Client: My target is an HxlR family transcriptional regulator: MQPSHAEMTNDTSINDAVNPETSSAESLDDAAFDHPCPIRDVLDRIGDRWSLLILEALAQKTLRFNELHRHIDDISRQMLSRTLKRLEADGFIHRTIYAEVPPRVEYTLTPLGHSFLQPMQLLIQWADKNHAEICRSRRQARQRDA
My starting minibinder is: SLRYEIADLWEAFSKQMKELIDLYEEVKRKGGEGAEERRREIRRKMRELIRAFANALVEAVERAS

Structure prediction before any mutation:
Amino acid sequence: MQPSHAEMTNDTSINDAVNPETSSAESLDDAAFDHPCPIRDVLDRIGDRWSLLILEALAQKTLRFNELHRHIDDISRQMLSRTLKRLEADGFIHRTIYAEVPPRVEYTLTPLGHSFLQPMQLLIQWADKNHAEICRSRRQARQRDA
Amino acid sequence: SLRYEIADLWEAFSKQMKELIDLYEEVKRKGGEGAEERRREIRRKMRELIRAFANALVEAVERAS
């Protein structure tokens, strides 16, 4: 059975709800996903767990290599070095070399790094802030079920 | 911890989304009869994946409490 060839109504409605413009809104579904190559490229470059952990750590403060290595459990030095080079090349972090003996190297987030991490950082901060309250509510629910 | 669980979820989401994007691009490139319907179905799956990711994040927060 071929249902009138129109499955577009449901998919179009969802996109309209995000930005509820009327008739032109039906084309937003196509426009939002007609050019996924930039999204695909971003995910390919920073879609790994190490990238997110490194960016999150640097959102809190400027760190040196060994501080990052201590901050992120289970990352190898080789993986950390590779990931930092990639993030720097892509513009998510900035590496500063201070001419000392031995040289001091520090890493910071760029504006691009902050802009990517901001929604995820807000979620993480919300979770940390509300962790104790969530635990208390769960415990109270268990006591009422007893 | 929660931040490591979130990082793992991010990686899994990214891998699955890249697979959907690759499929979408192939369908778009080939064109032909039914290509619009197939693209519409892939977009629906992308939205479902986003929703699944959001739900997994909420569940991870609840487990960490």

Consultant: All structures and binding effects discussed here are predictions, not experimental findings.

Client: Which direction does affinity move with K18I/E62I?

Consultant: Upward, as predicted, so this becomes the template, the design that further mutations build on. Binder Lys18 forms a salt bridge with target Asp44 but sits near the positive Arg40. Ile18 keeps the packing against both and Leu43, plausibly without the repulsion. On the binder's second helix, Glu62 hardly reaches the target, whereas Ile62 rests against its His131 and Ile134. Either mutation could supply the gain.

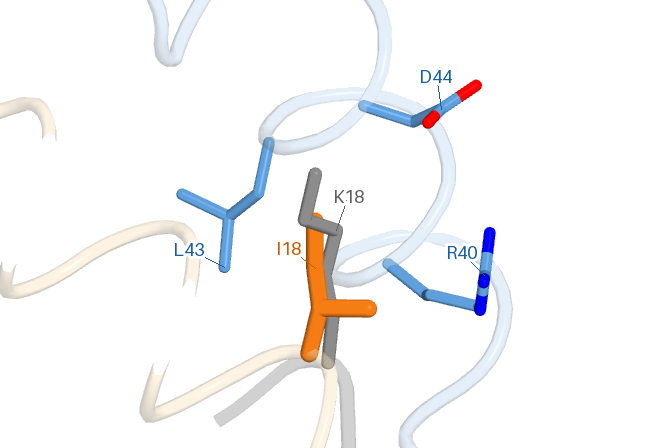
K18I beside target Arg40, Leu43 and Asp44, with the old side chain gray, the new one orange and target residues blue. Throughout, dashed lines are the polar contacts of just the one model drawn; the description keeps to bonds found in a majority of the models.

Client: Is W10L/A54Y worth synthesizing if my goal is tighter binding?

Consultant: No, it is predicted to bind far worse. Trp10, on the binder's first helix, lies against target residues including Leu43, Leu52 and Phe116, and hydrogen-bonds to the Ile46 backbone. The smaller leucine cannot make that bond and reaches only Gly47 and Leu52. Binder Tyr54 finds no stable partner where alanine had little contact, so I suspect mainly the missing tryptophan.

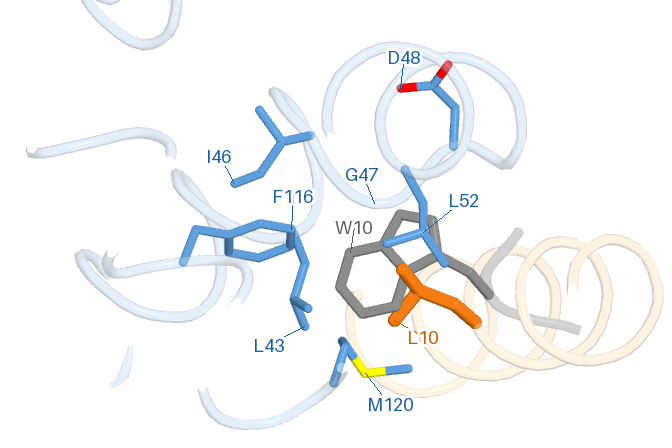
W10L among target Leu43, Ile46, Leu52, Phe116 and Met120.

Client: True or false: I21Y/I62Q would cost some binding.

Consultant: True, predicted binding drops. At binder position 21, tyrosine keeps target Arg40 but trades Pro36 for Cys37 and Ile39. Binder Gln62 gives up isoleucine's packing against target His131 and Ile134. That suggests a nonpolar side chain suits position 62, though tyrosine's bulk may also hurt.

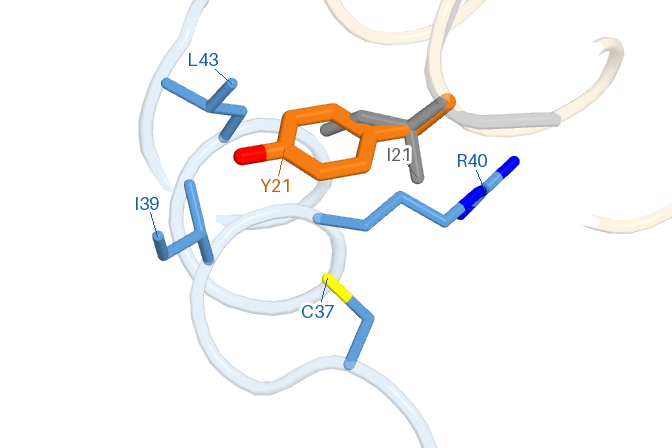
I21Y near target Cys37, Ile39 and Arg40, with the old binder laid onto the new pose.

Client: Consider K28R/L57V. Does it raise, lower, or preserve binding?

Consultant: It raises predicted binding, and both mutations join the template. Binder Arg28, like the lysine, only grazes target Asp34, and binder Val57 meets target Leu123 as the leucine does. These contacts don't explain the gain.

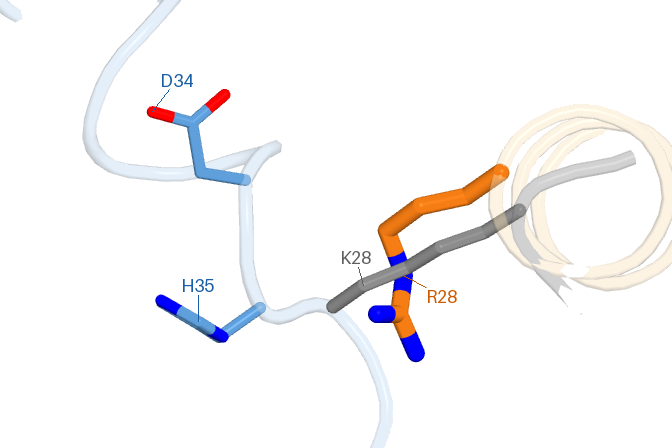
K28R near target Asp34 and His35.

Client: True or false: with I21V/S65R, the binder no longer binds as well as the template.

Consultant: False; it is expected to bind about as well, and the template stays. Binder Val21, still branched and nonpolar, keeps target Arg40 and picks up Pro36. At the binder's tail, Arg65 retains serine's contact with target His131 and adds a salt bridge to Asp128, yet the pair brings no net benefit.

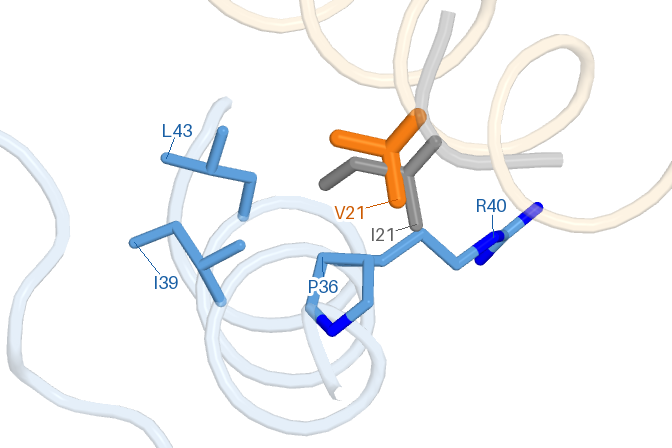
I21V beside target Pro36, Ile39, Arg40 and Leu43.

Client: Which way does affinity move with D22Q/E59D?

Consultant: Downward, in the prediction. Binder Asp22 forms a salt bridge with target Arg40, which neutral glutamine merely leans against. Binder position 59 keeps its bridge to target Arg138 with either acid, so the lost charge at 22 is the likelier cause.

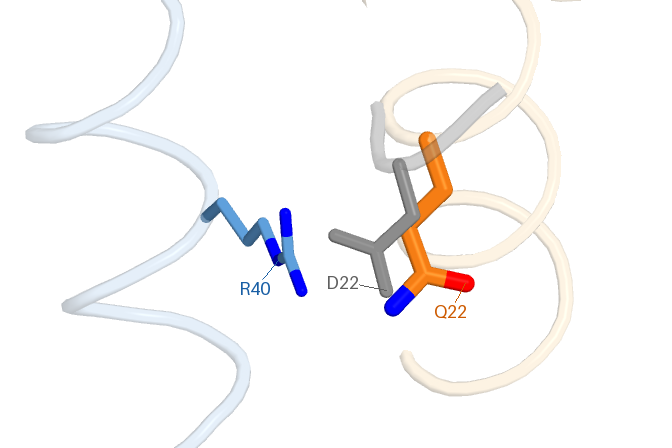
D22Q opposite target Arg40.

Client: Is I6Y/I21Q worth making for tighter binding?

Consultant: No, its predicted binding is far worse. In the template, binder Ile6 touches target Ile124, and binder Ile21 touches target Arg40. The variant cannot be placed reliably on the target, so there are no new contacts to interpret. Bulk at 6 or polarity at 21 might be responsible.

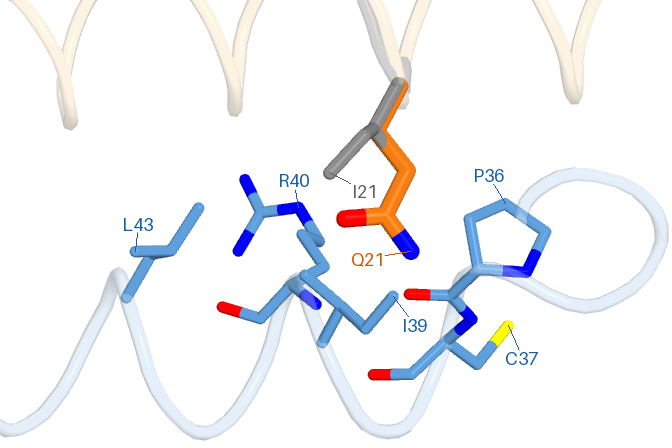
I21Q near target Pro36, Ile39 and Arg40, with the variant laid onto the earlier design's pose.

Client: True or false: R3K/W10H would cost the binder some affinity.

Consultant: True, modelled affinity falls. Binder Lys3 preserves arginine's contacts with target Leu53 and His71. Binder His10 keeps the hydrogen bond to the target's Ile46 backbone but loses Leu43. Together with the W10L round, this suggests that tryptophan's broad nonpolar ring matters beyond its hydrogen bond.

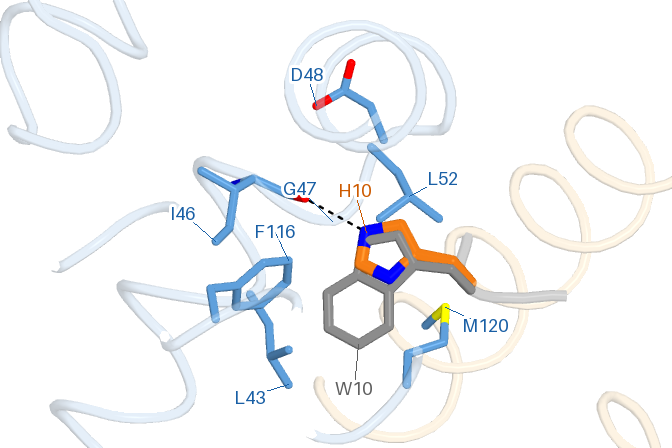
W10H among target Leu43, Ile46, Leu52 and Phe116.

Client: Consider I6M/E11Q. Is binding raised, lowered, or preserved?

Consultant: Lowered, by prediction. Binder Met6 still meets target Ile124, and binder Gln11 keeps glutamate's contacts with target Asp48 and Arg49, including the backbone hydrogen bond. Elsewhere, binder Tyr24 leaves target Phe33. The local contacts explain little, though removing a negative charge near Arg49 may matter.

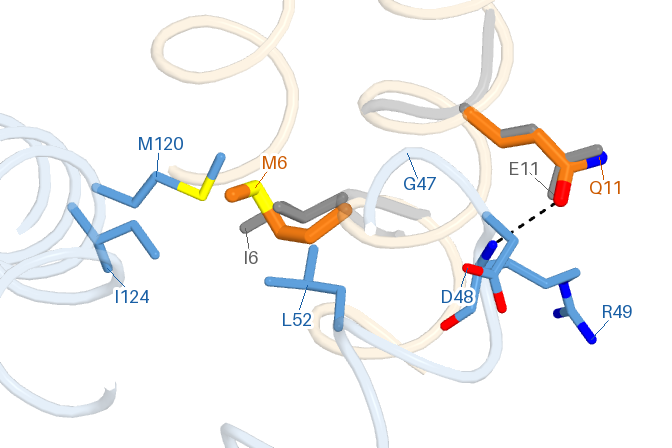
I6M/E11Q with target Asp48, Arg49, Met120 and Ile124.

Client: True or false: E11R/E25N binds less well than the template.

Consultant: True, as computed. Binder Arg11 keeps target Asp48 but loses glutamate's packing and backbone hydrogen bond with Arg49, perhaps because the two arginines repel. Binder position 25 only skims the target before and after, making it the weaker suspect.

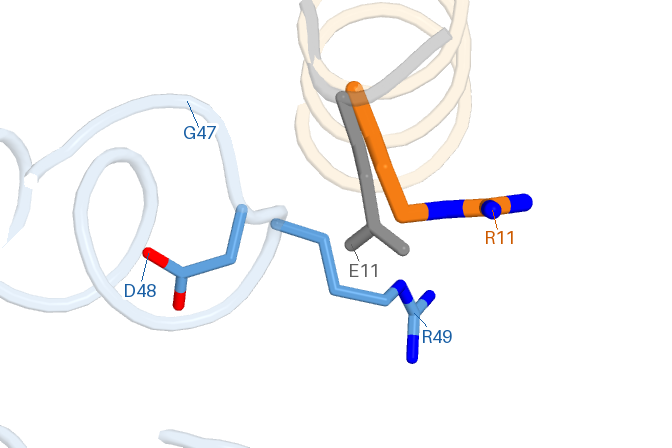
E11R beside target Gly47, Asp48 and Arg49.

Client: Where does affinity go with Y4N/A54Q?

Consultant: Predicted affinity stays about level, so the template is unchanged. Binder Asn4 gives up tyrosine's packing against target Leu53 and Asp73 and its bond to the Asp73 backbone. Binder Gln54 settles against target Leu123, which alanine scarcely reaches. The effects may cancel, or both may be small.

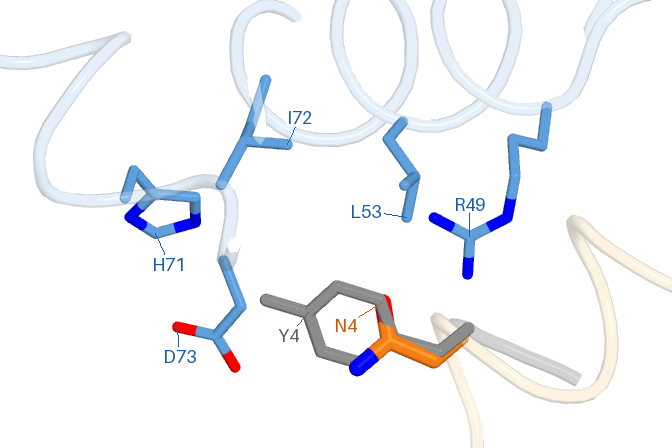
Y4N near target Arg49, Leu53 and Asp73.

Client: Is D8P/E25V worth synthesizing for a tighter binder?

Consultant: No, it is expected to bind worse. Binder Pro8 still touches target Arg49 but lacks aspartate's salt bridge, and proline tends to disturb helices. Binder Glu11 gains a bridge to Arg49 while losing its bond to that residue's backbone. Binder position 25 goes from marginal contact to nothing steady, so I suspect the proline.

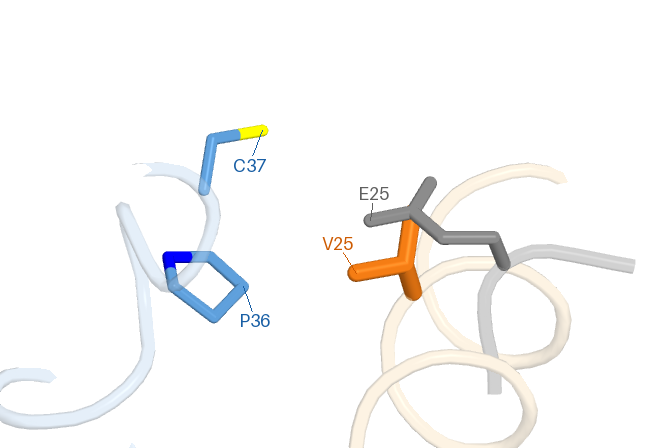
E25V near target Pro36 and Cys37.

Client: True or false: E25M/S65H would sacrifice some binding.

Consultant: False; it gains predicted binding and becomes the template. Binder Met25 has no lasting contact where glutamate brushes target Cys37, and binder His65 lies against target His131, as serine does. A ring might offer more surface there, but the contacts don't establish why this pair helps.

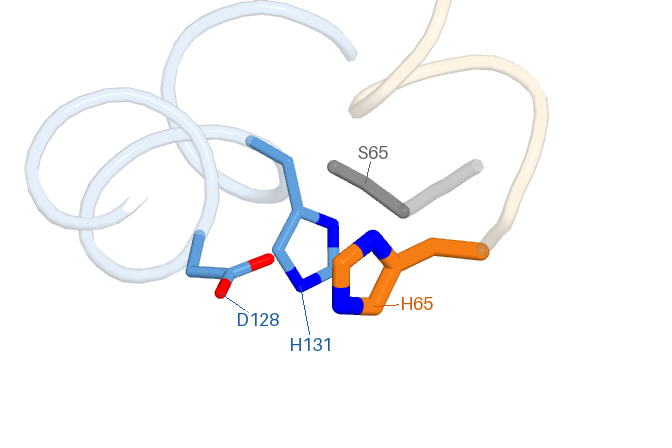
S65H beside target Asp128 and His131.

Client: Consider Y24H/V58I. Does it raise, lower, or preserve binding?

Consultant: It roughly preserves modelled binding, and isn't carried forward. Binder His24 loses tyrosine's hydrogen bond to target Asp30 and its packing against Phe33. Binder Ile58 covers target Leu123, Trp126 and Ala127, like valine. Tyrosine's contacts may be dispensable, or the larger isoleucine may compensate.

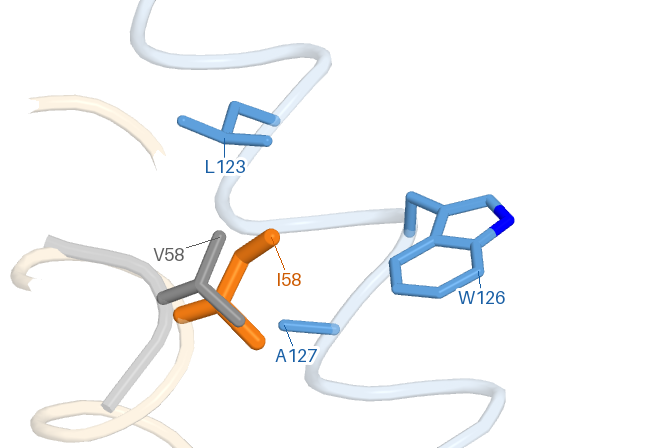
V58I against target Leu123, Trp126 and Ala127.

Client: True or false: with A7W/M25I, binding falls short of the template's.

Consultant: True, it is predicted to fall far short. Binder Ala7 sits against target Arg49 and Leu53. Tryptophan also reaches target Leu52, Glu56, Met120 and Ile124, but the binder shifts, and its Arg3 loses target Leu53 and the bond to the His71 backbone. Binder Ile25 only grazes target Phe33. I infer that the large ring displaces the helix, so extra contacts need not mean a better fit.

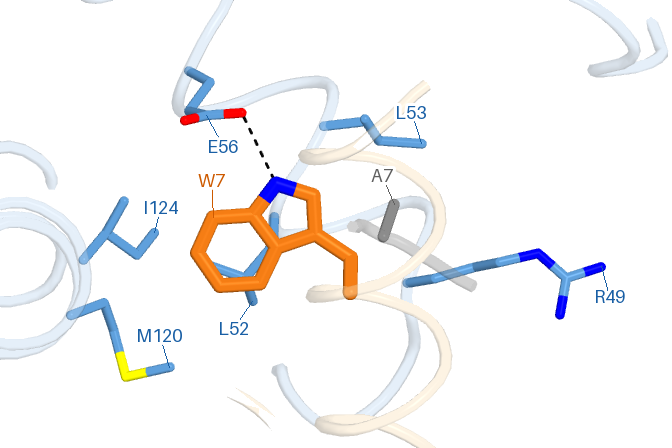
A7W among target Arg49, Leu52, Leu53, Glu56, Met120 and Ile124.

Client: Which direction does affinity take with R28K/V58E?

Consultant: Downward, as modelled. In this template, binder Arg28 bonds to the target's Asp30 backbone and forms a salt bridge with Asp34; lysine keeps both. Binder Glu58 loses valine's packing against target Leu123, Trp126 and Ala127, and neighboring binder Glu59 loses its bridge to target Arg138. A charge probably suits that nonpolar patch poorly.

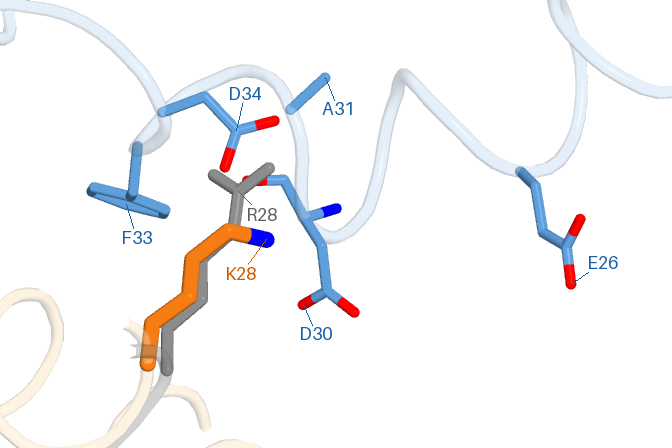
R28K near target Asp30, Phe33 and Asp34.

Client: Is A7Y/M25N worth making to improve binding?

Consultant: No, predicted binding is far worse. The variant has no dependable placement, so its contacts are unknown. Binder Met25 has no steady partner to lose, whereas Ala7 lies against target Arg49 and Leu53. As in the A7W round, crowding at position 7 seems the likeliest cause.

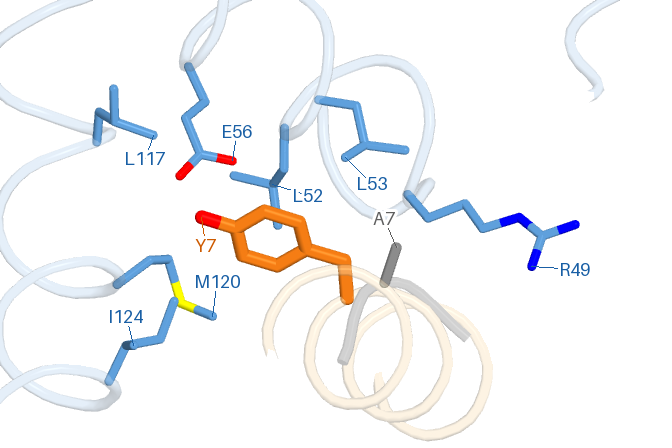
A7Y with target Arg49, Leu52, Leu53 and Glu56.

Client: Which design comes out best overall?

Consultant: The one carrying K18I/E25M/K28R/L57V/E62I/S65H. It is predicted to bind far better than the start, with a confidently modelled interface. Its sequence is: SLRYEIADLWEAFSKQMIELIDLYMEVRRKGGEGAEERRREIRRKMRELIRAFANAVVEAVIRAH

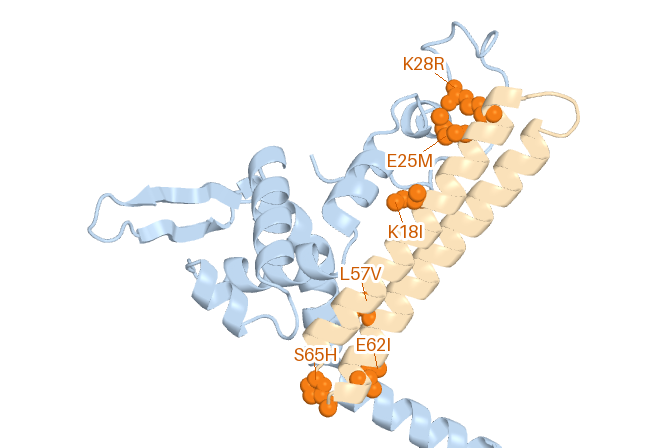
The final complex, with the target pale blue, the binder pale orange and side chains that differ from the start as orange spheres.

Client: What does this target want from a binder?

Consultant: The mutations come in pairs, so individual preferences are inferences. On the binder's first helix, the predictions favor tryptophan at 10, spanning target Leu43, Leu52 and Phe116 while bonding to the Ile46 backbone, and a small residue at 7. They favor acids at binder positions 8 and 11 near target Arg49, and at 22 opposite target Arg40, with branched nonpolar side chains at binder positions 18 and 21.

On the second helix, they favor nonpolar residues at 57, 58 and 62, facing the target's surface from Leu123 to Ile134. Binder Met25, Arg28 and His65 belong to improved designs, though their separate contributions are unclear.

The predictions argue against large rings at binder position 7, smaller replacements for Trp10, proline at 8, removing the acids at 11 and 22, and putting a negative charge at 58.